Scientist: How does a binder grip a surface where oily side chains lie among charges and polar loops? That is the problem at this site on an ankyrin repeat protein from Prevotellaceae.

The target sequence is: MRIYKQKNILERNINYSNTYGRNLLQEAIVSCENTIAVDLVNKDIDINHQDKKEMTPLDFAKQIKDMEMINILANKNLISKYQSKKLL

Our starting minibinder is: SPLSKAERRRLVARILPELRREIKKGATLEELDKIVMKQLGLSEKEGNKAQPQIAVLIASALLEVEEEEEEEEEEQ

Here is the predicted structure of the unmutated complex.
């Protein structure tokens, strides 16, 4: 039996979205709260969640021209892709 | 009528500890959203417009609890 971290609240609520279809990361980006947004990314929130208009966190970062968040989200996706390939 | 800036800060300071307690008890994000709306006295329509502010409060409380739990797990 492997030792697993107990699921955090974000993992238990992977499908959570508000009336706009947005998760906490998307709302933090829209509010320009980059510190909170980065912390959420580091806690493994769904960075690919789509709102009711099919916009992702990256799409919102691009819309408001937040280059810091664009780079962070792009790098997080790249790192995850490499980690998945190494498990083969 | 809308709350003053100072009154909002006092409500936020009261709301965050409650959110942290409920997170530790296993509350869902949906339940936390309802708690914030109730504590702010928001109607459903007002709550919909305040979603960015509500989400920031919830995220702040969540990140504090997660940080505390990580520190406890690092002890020998």
């Amino acid at each position: 039996m492997r030792i697993y971290k107990q699921k955090n609240i974000l993992e238990r609520n992977i499908n959570y979205s508000n009336t706009y279809g947005r998760n906490l990361l998307q709302e933090a980006i829209v509010s320009c709260e980059n510190t909170i947004a980065v912390d959420l990314v580091n806690k493994d929130i769904d960075i690919n969640h789509q709102d009711k208009k099919e916009m992702t966190p990256l799409d919102f970062a691009k819309q408001i021209k937040d280059m810091e968040m664009i780079n962070i989200l792009a790098n997080k996706n790249l790192i995850s892709k490499y980690q998945s390939k190494k498990l083969l | 009528s809308p709350l003053s800036k100072a009154e909002r800060r006092r409500l936020v300071a009261r709301i965050l500890p409650e959110l942290r307690r409920e997170i530790k008890k296993g509350a869902t994000l949906e339940e936390l959203d309802k708690i914030v709306m109730k504590q702010l006295g928001l109607s459903e329509k007002e709550g919909n417009k305040a979603q960015p502010q509500i989400a920031v409060l919830i995220a702040s409380a969540l990140l504090e609890v997660e940080e505390e739990e990580e520190e406890e797990e690092e002890e020998q």

Colleague: The target's helices offer hydrophobic I9, L10, L24, I36 and L40 alongside charged E27, D39 and K43, while a loop presents Y16 through Y20. The binder meets them mainly with its third helix. Every structure and binding effect here is computed, and however believable, none is measured.

Scientist: What happens in the first trial, with L29F, A59E and E66T in the binder?

Colleague: Predicted binding is greatly reduced, and no reliable pose emerges. Binder L29, on the second helix, originally nestles against target I9, N13, Y16 and L24, while A59 meets target L40 and E66 meets target K43. A charge beside L40 could be costly, but the replacements cannot be judged separately.

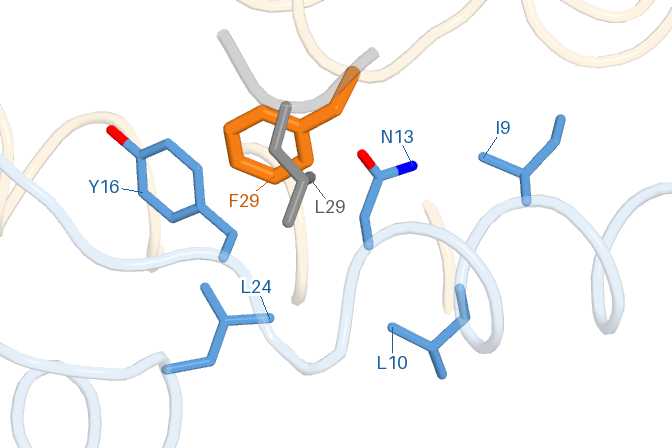
L29F near target I9, N13, Y16 and L24, with the old side chain gray, the new one orange and target residues blue. Throughout, dashed lines are the polar contacts of just the one model drawn; the discussion ignores those that don't recur across predictions.

Scientist: And G26D, A55P and A59Y?

Colleague: These are expected to hurt badly, leaving no dependable pose. Binder G26 is a loop residue grazing target R12, and A55 rests on target E27. Proline may disrupt the third helix, and tyrosine may crowd target L40.

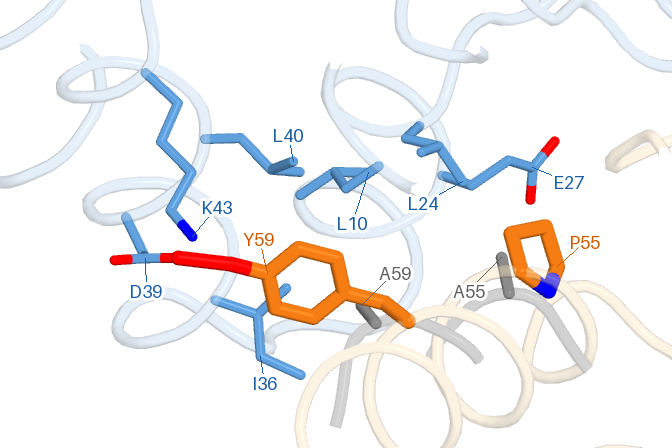
A59Y and A55P with target L24, E27 and L40.

Scientist: What about Q51G, A59L and L62E?

Colleague: The set is expected to reduce affinity sharply, and the binder's placement becomes uncertain. Glycine removes the side chain that hydrogen-bonds to target N18, and glutamate puts a charge where binder L62 covers target I9 and L10. Either could contribute, as could the bulkier residue 59.

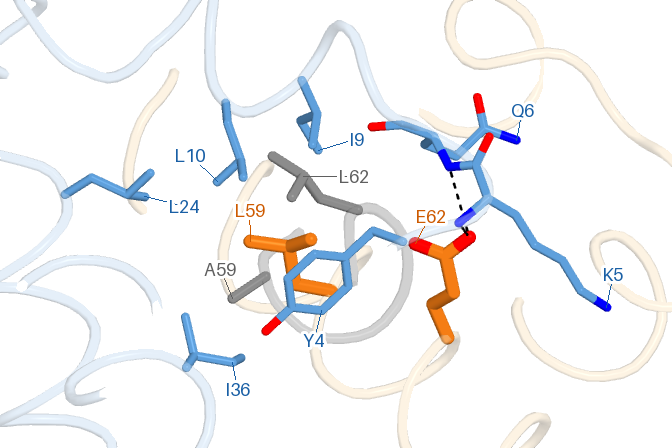
A59L and L62E with target I9, L10 and L24.

Scientist: How do E30S, L63N and E70D fare?

Colleague: Predicted binding is much reduced, with no trustworthy pose. Binder E30 only brushes target Y16, but L63 lies against target D39 and E70 forms a salt bridge with target K43. Polar asparagine and shorter aspartate may not preserve those contacts.

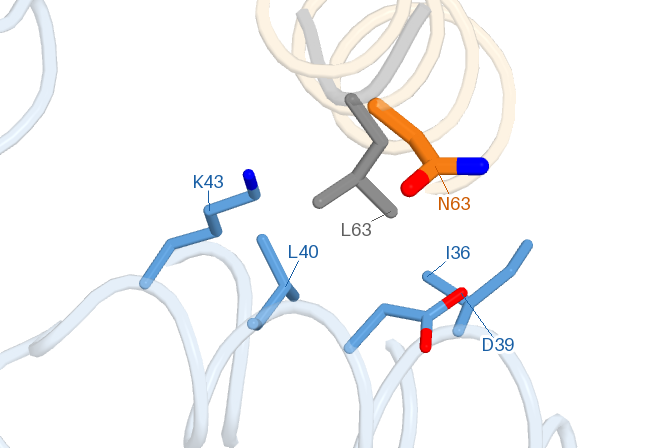
L63N, laid onto the earlier design's pose, with target I36, D39, L40 and K43.

Scientist: What does E66Y do alone?

Colleague: It is expected to hurt. Tyrosine keeps the contact with target K43 and adds Q6, but binder A59 loses target L40. The ring may unsettle neighboring packing. The starting sequence remains the working design.

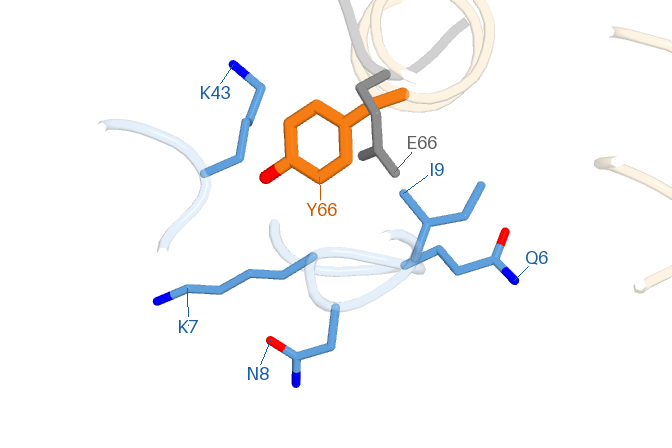
E66Y with target Q6, I9 and K43.

Scientist: And L29M, D33E and Q53E?

Colleague: Predicted binding is essentially unchanged, so these are not kept. Binder E33 hydrogen-bonds to target Y16, which aspartate only skims, and E53 just reaches target S31. However, M29 gives up target I9 and the backbone hydrogen bond to N13, while binder I58 and A59 lose target L24 and L40. Gains and losses may cancel.

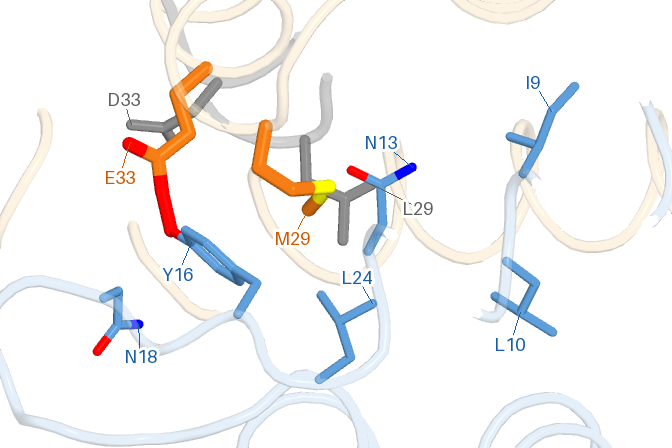
L29M and D33E with target I9, N13, Y16 and N18.

Scientist: What about I23L, D33E and E66L?

Colleague: Together they are expected to enhance affinity, and this becomes the working design. Binder L66 spans target I9, L10 and K43, plausibly because leucine suits both oily residues and lysine's hydrocarbon stem. Binder E33 hydrogen-bonds to target N18, although it nears the like charge of target E27. On the first helix, binder L23 touches target I9 more lightly than isoleucine does. The pose shifts, bringing binder A59 onto target L24 and breaking hydrogen bonds to target N13 and T19. No replacement can be credited alone.

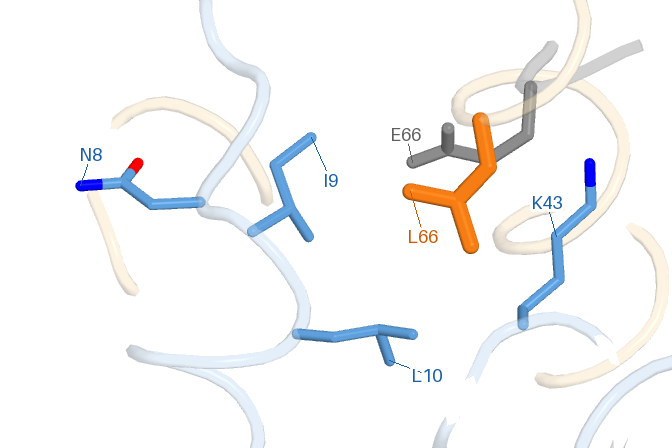
E66L with target I9, L10 and K43.

Scientist: How does L29M behave by itself in that background?

Colleague: Predicted binding is reduced. Leucine now fits against target Y16, S17, N18, N23 and L24. Methionine keeps Y16 and L24 but trades the rest for N13, and binder I58 loses target L24, outcomes apparently not offset by binder E33 bonding to target Y16. Branched leucine may fit better, with other replacements perhaps masking the difference earlier.

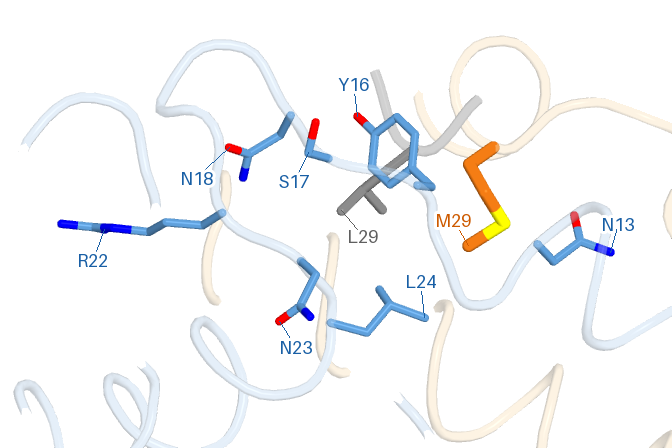
L29M with target N13, Y16, S17, N18, N23 and L24.

Scientist: What follows from E30N, A55Y and A59W?

Colleague: They are expected to hurt severely, and no convincing pose remains. Binder E30 rests on target T19, while the alanines face target E27 and L24. Large rings may not fit there. Every larger residue tried at 59 accompanies a steep predicted loss, though never in isolation.

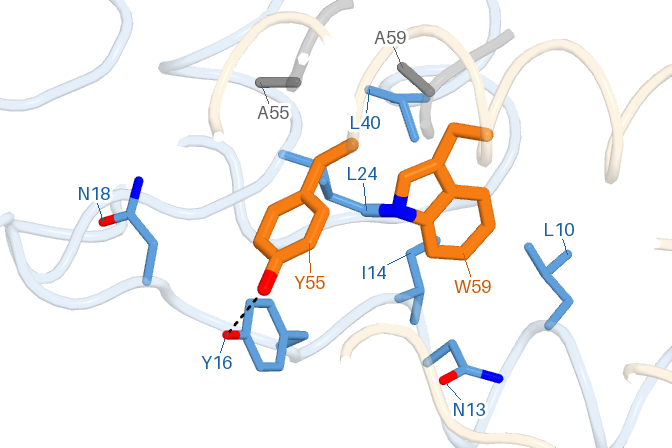
A59W and A55Y with target Y16, L24 and L40.

Scientist: And R8N, Q51N and L63F?

Colleague: Predicted binding is heavily reduced, without a settled pose. Binder R8 forms a salt bridge with target E33, and Q51 now hydrogen-bonds to target E27. Asparagine lacks the charge of one and the reach of the other. Phenylalanine may also fit poorly where binder L63 meets target I36, D39 and L40.

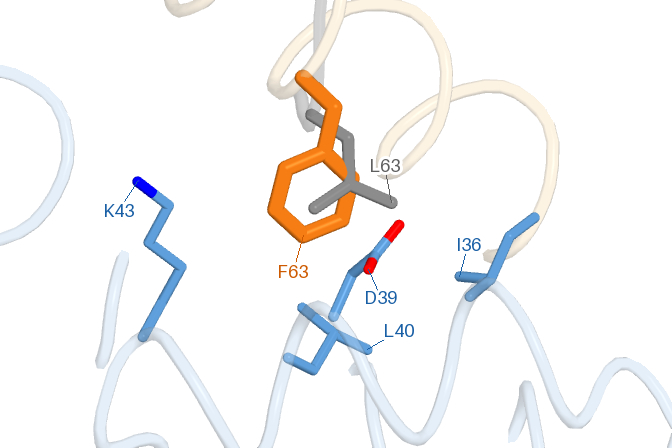
L63F with target I36, D39, L40 and K43.

Scientist: What do A27E and L62H do?

Colleague: The pair is expected to help, and both join the working design. Binder residue 27, in a loop, grazes target Y16 either way. Binder L62 has only faint contacts by now, whereas histidine lies against target I14 and Y16 and hydrogen-bonds to Y16 and the E11 backbone. A ring with polar nitrogens seems suited to this mixed patch, though its effect is not isolated. As the pose shifts, binder L29 gains a backbone hydrogen bond with target S17 and L32 reaches target Y16, while some third-helix packing is lost.

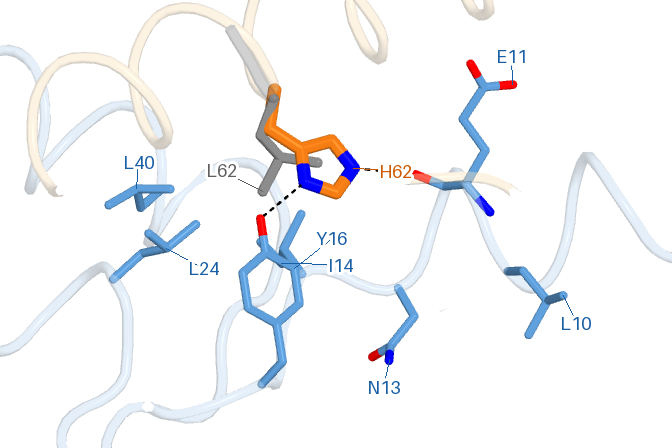
L62H with target E11, I14 and Y16.

Scientist: How about K24R, V56T and L63S?

Colleague: They are expected to reduce affinity substantially, and the pose is unresolved. Binder K24 lies against target E11, V56 against target E33, and L63 against target D39 and L40. Arginine keeps the charge, but threonine and serine sacrifice hydrophobic surface, which may matter even beside acidic residues.

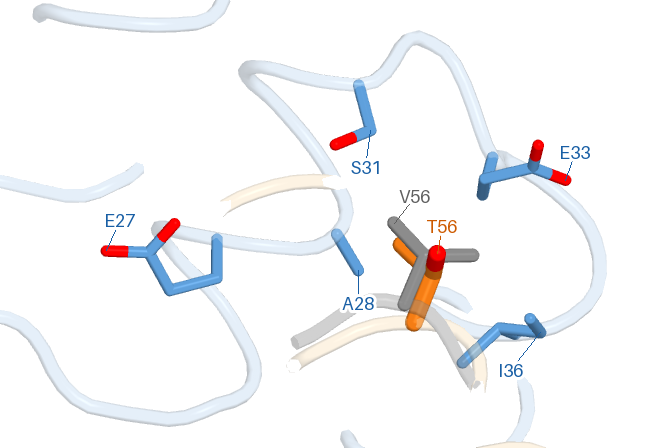
V56T with target E27, S31, E33 and I36.

Scientist: And G26M with V56R?

Colleague: Predicted binding is far weaker, with no credible pose. Arginine might seem a partner for target E33, but may be too large for valine's space. Binder G26 only brushes target L10, so its replacement might instead strain the loop.

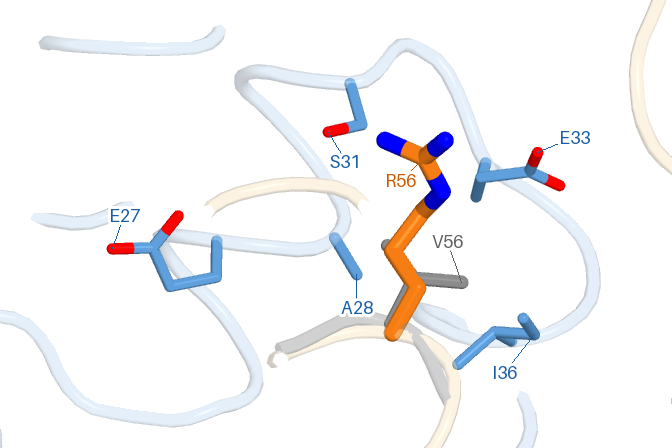
V56R, laid onto the earlier design's pose, with target E27, S31, E33 and I36.

Scientist: What happens with L23K, E30Y and P52H?

Colleague: These are expected to hurt greatly. Binder K23 moves onto target Q6 and N8, Y30 keeps glutamate's contacts with target N18 and T19, and H52 gains a hydrogen bond to target E27. The shifted pose adds hydrophobic packing but breaks the bonds from binder Q51 to target E27 and from binder H62 to the target E11 backbone. These mixed changes do not readily explain so large a drop.

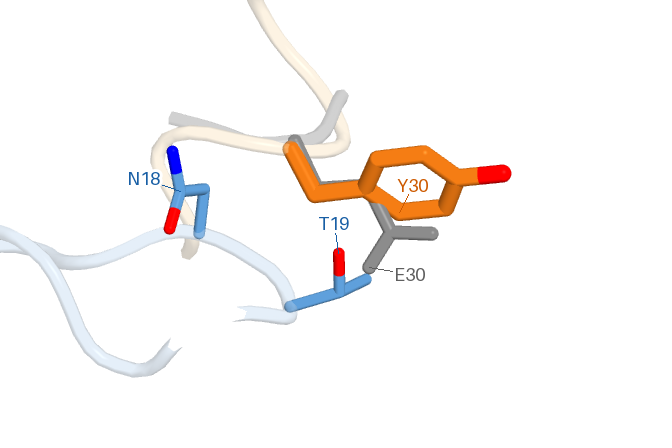
E30Y with target N18 and T19.

Scientist: What about Q51E, I58L and L63A?

Colleague: Predicted binding is drastically reduced, and no pose is well supported. Binder Q51 can donate a hydrogen bond to target E27, whereas glutamate would probably repel it. Binder I58 only skims target Y16 and L24, but shrinking L63 could also uncover target L40.

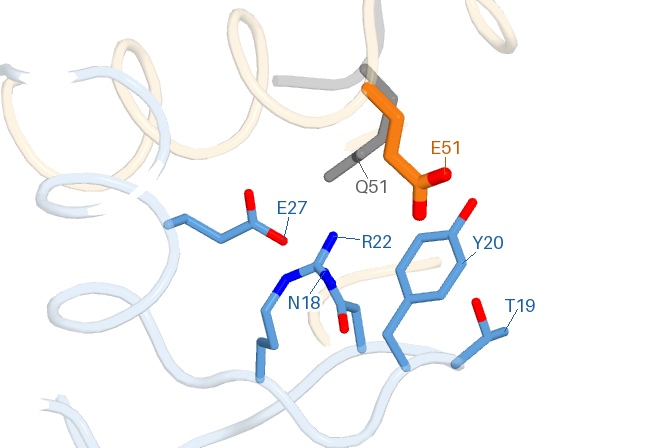
Q51E, laid onto the earlier design's pose, with target N18, Y20 and E27.

Scientist: And E30D with L63R?

Colleague: This pair is expected to reduce affinity steeply, again without a reliable pose. Shortening binder residue 30 may withdraw it from target N18 and T19. Arginine could attract target D39, but may substitute poorly for leucine against target L40.

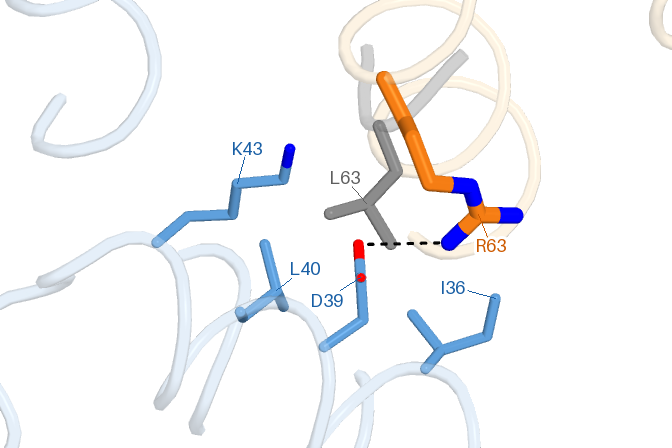
L63R with target I36, D39, L40 and K43.

Scientist: What does E69A do?

Colleague: Predicted binding is improved, and the replacement is kept. Binder E69, on the third helix, forms a salt bridge with target R12 but sits near negative target E11. Alanine instead rests against target K7. Binder L23 gains a backbone hydrogen bond to target N13, and K24 bonds to target Q6. Both binder E69 and E73 lose their bridges to target R12, and binder H62 releases the target E11 backbone, so relieved repulsion and new contacts presumably outweigh those losses.

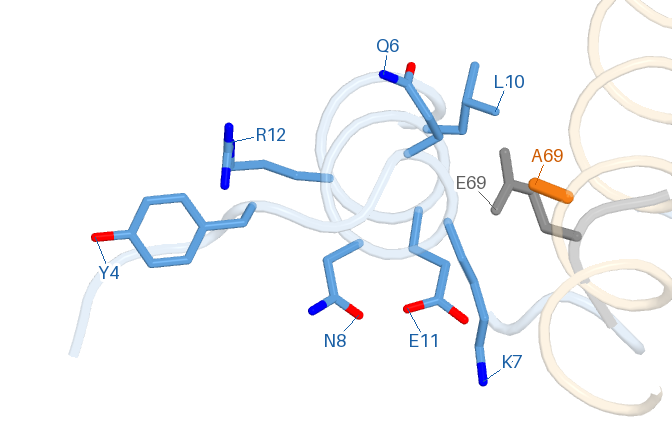
E69A with target K7, E11 and R12.

Scientist: Which design comes out best overall?

Colleague: That working design, carrying I23L, A27E, D33E, L62H, E66L and E69A. Its predicted binding is greatly improved over the start, with a confidently modelled interface.

Its sequence is: SPLSKAERRRLVARILPELRRELKKGETLEELEKIVMKQLGLSEKEGNKAQPQIAVLIASAHLEVLEEAEEEEEEQ

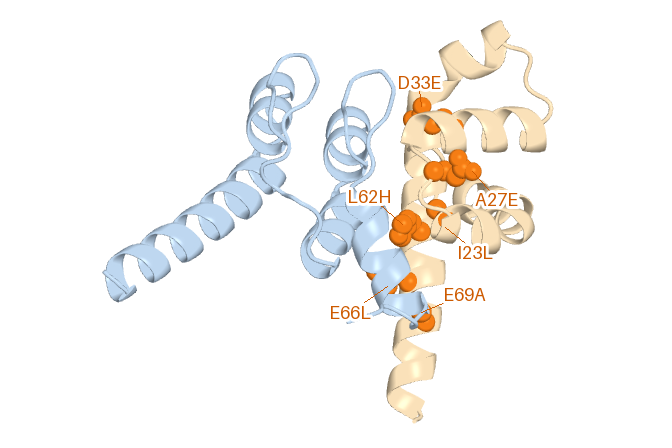
The final complex, with the target pale blue, the binder pale orange and side chains that differ from the start as orange spheres.

Scientist: So what does this target want from a binder?

Colleague: The predictions favor leucine at binder 29 against target Y16 and L24, at 63 against target D39 and L40, and at 66 against target L10 and K43. They favor compact residues at binder 55, 56 and 59, and histidine at 62 to pack and hydrogen-bond around target Y16. Polar support comes from binder Q51 with target E27, binder E33 with target N18, binder R8 with target E33, and binder E67, E70 and E73 with target K43 or K7.

The clearest things to avoid, each changed alone, are methionine at binder 29, tyrosine at 66 and glutamate at 69. Combined replacements also argue, less directly, against enlarging 55 or 59, replacing L63, or putting a negative charge at 51.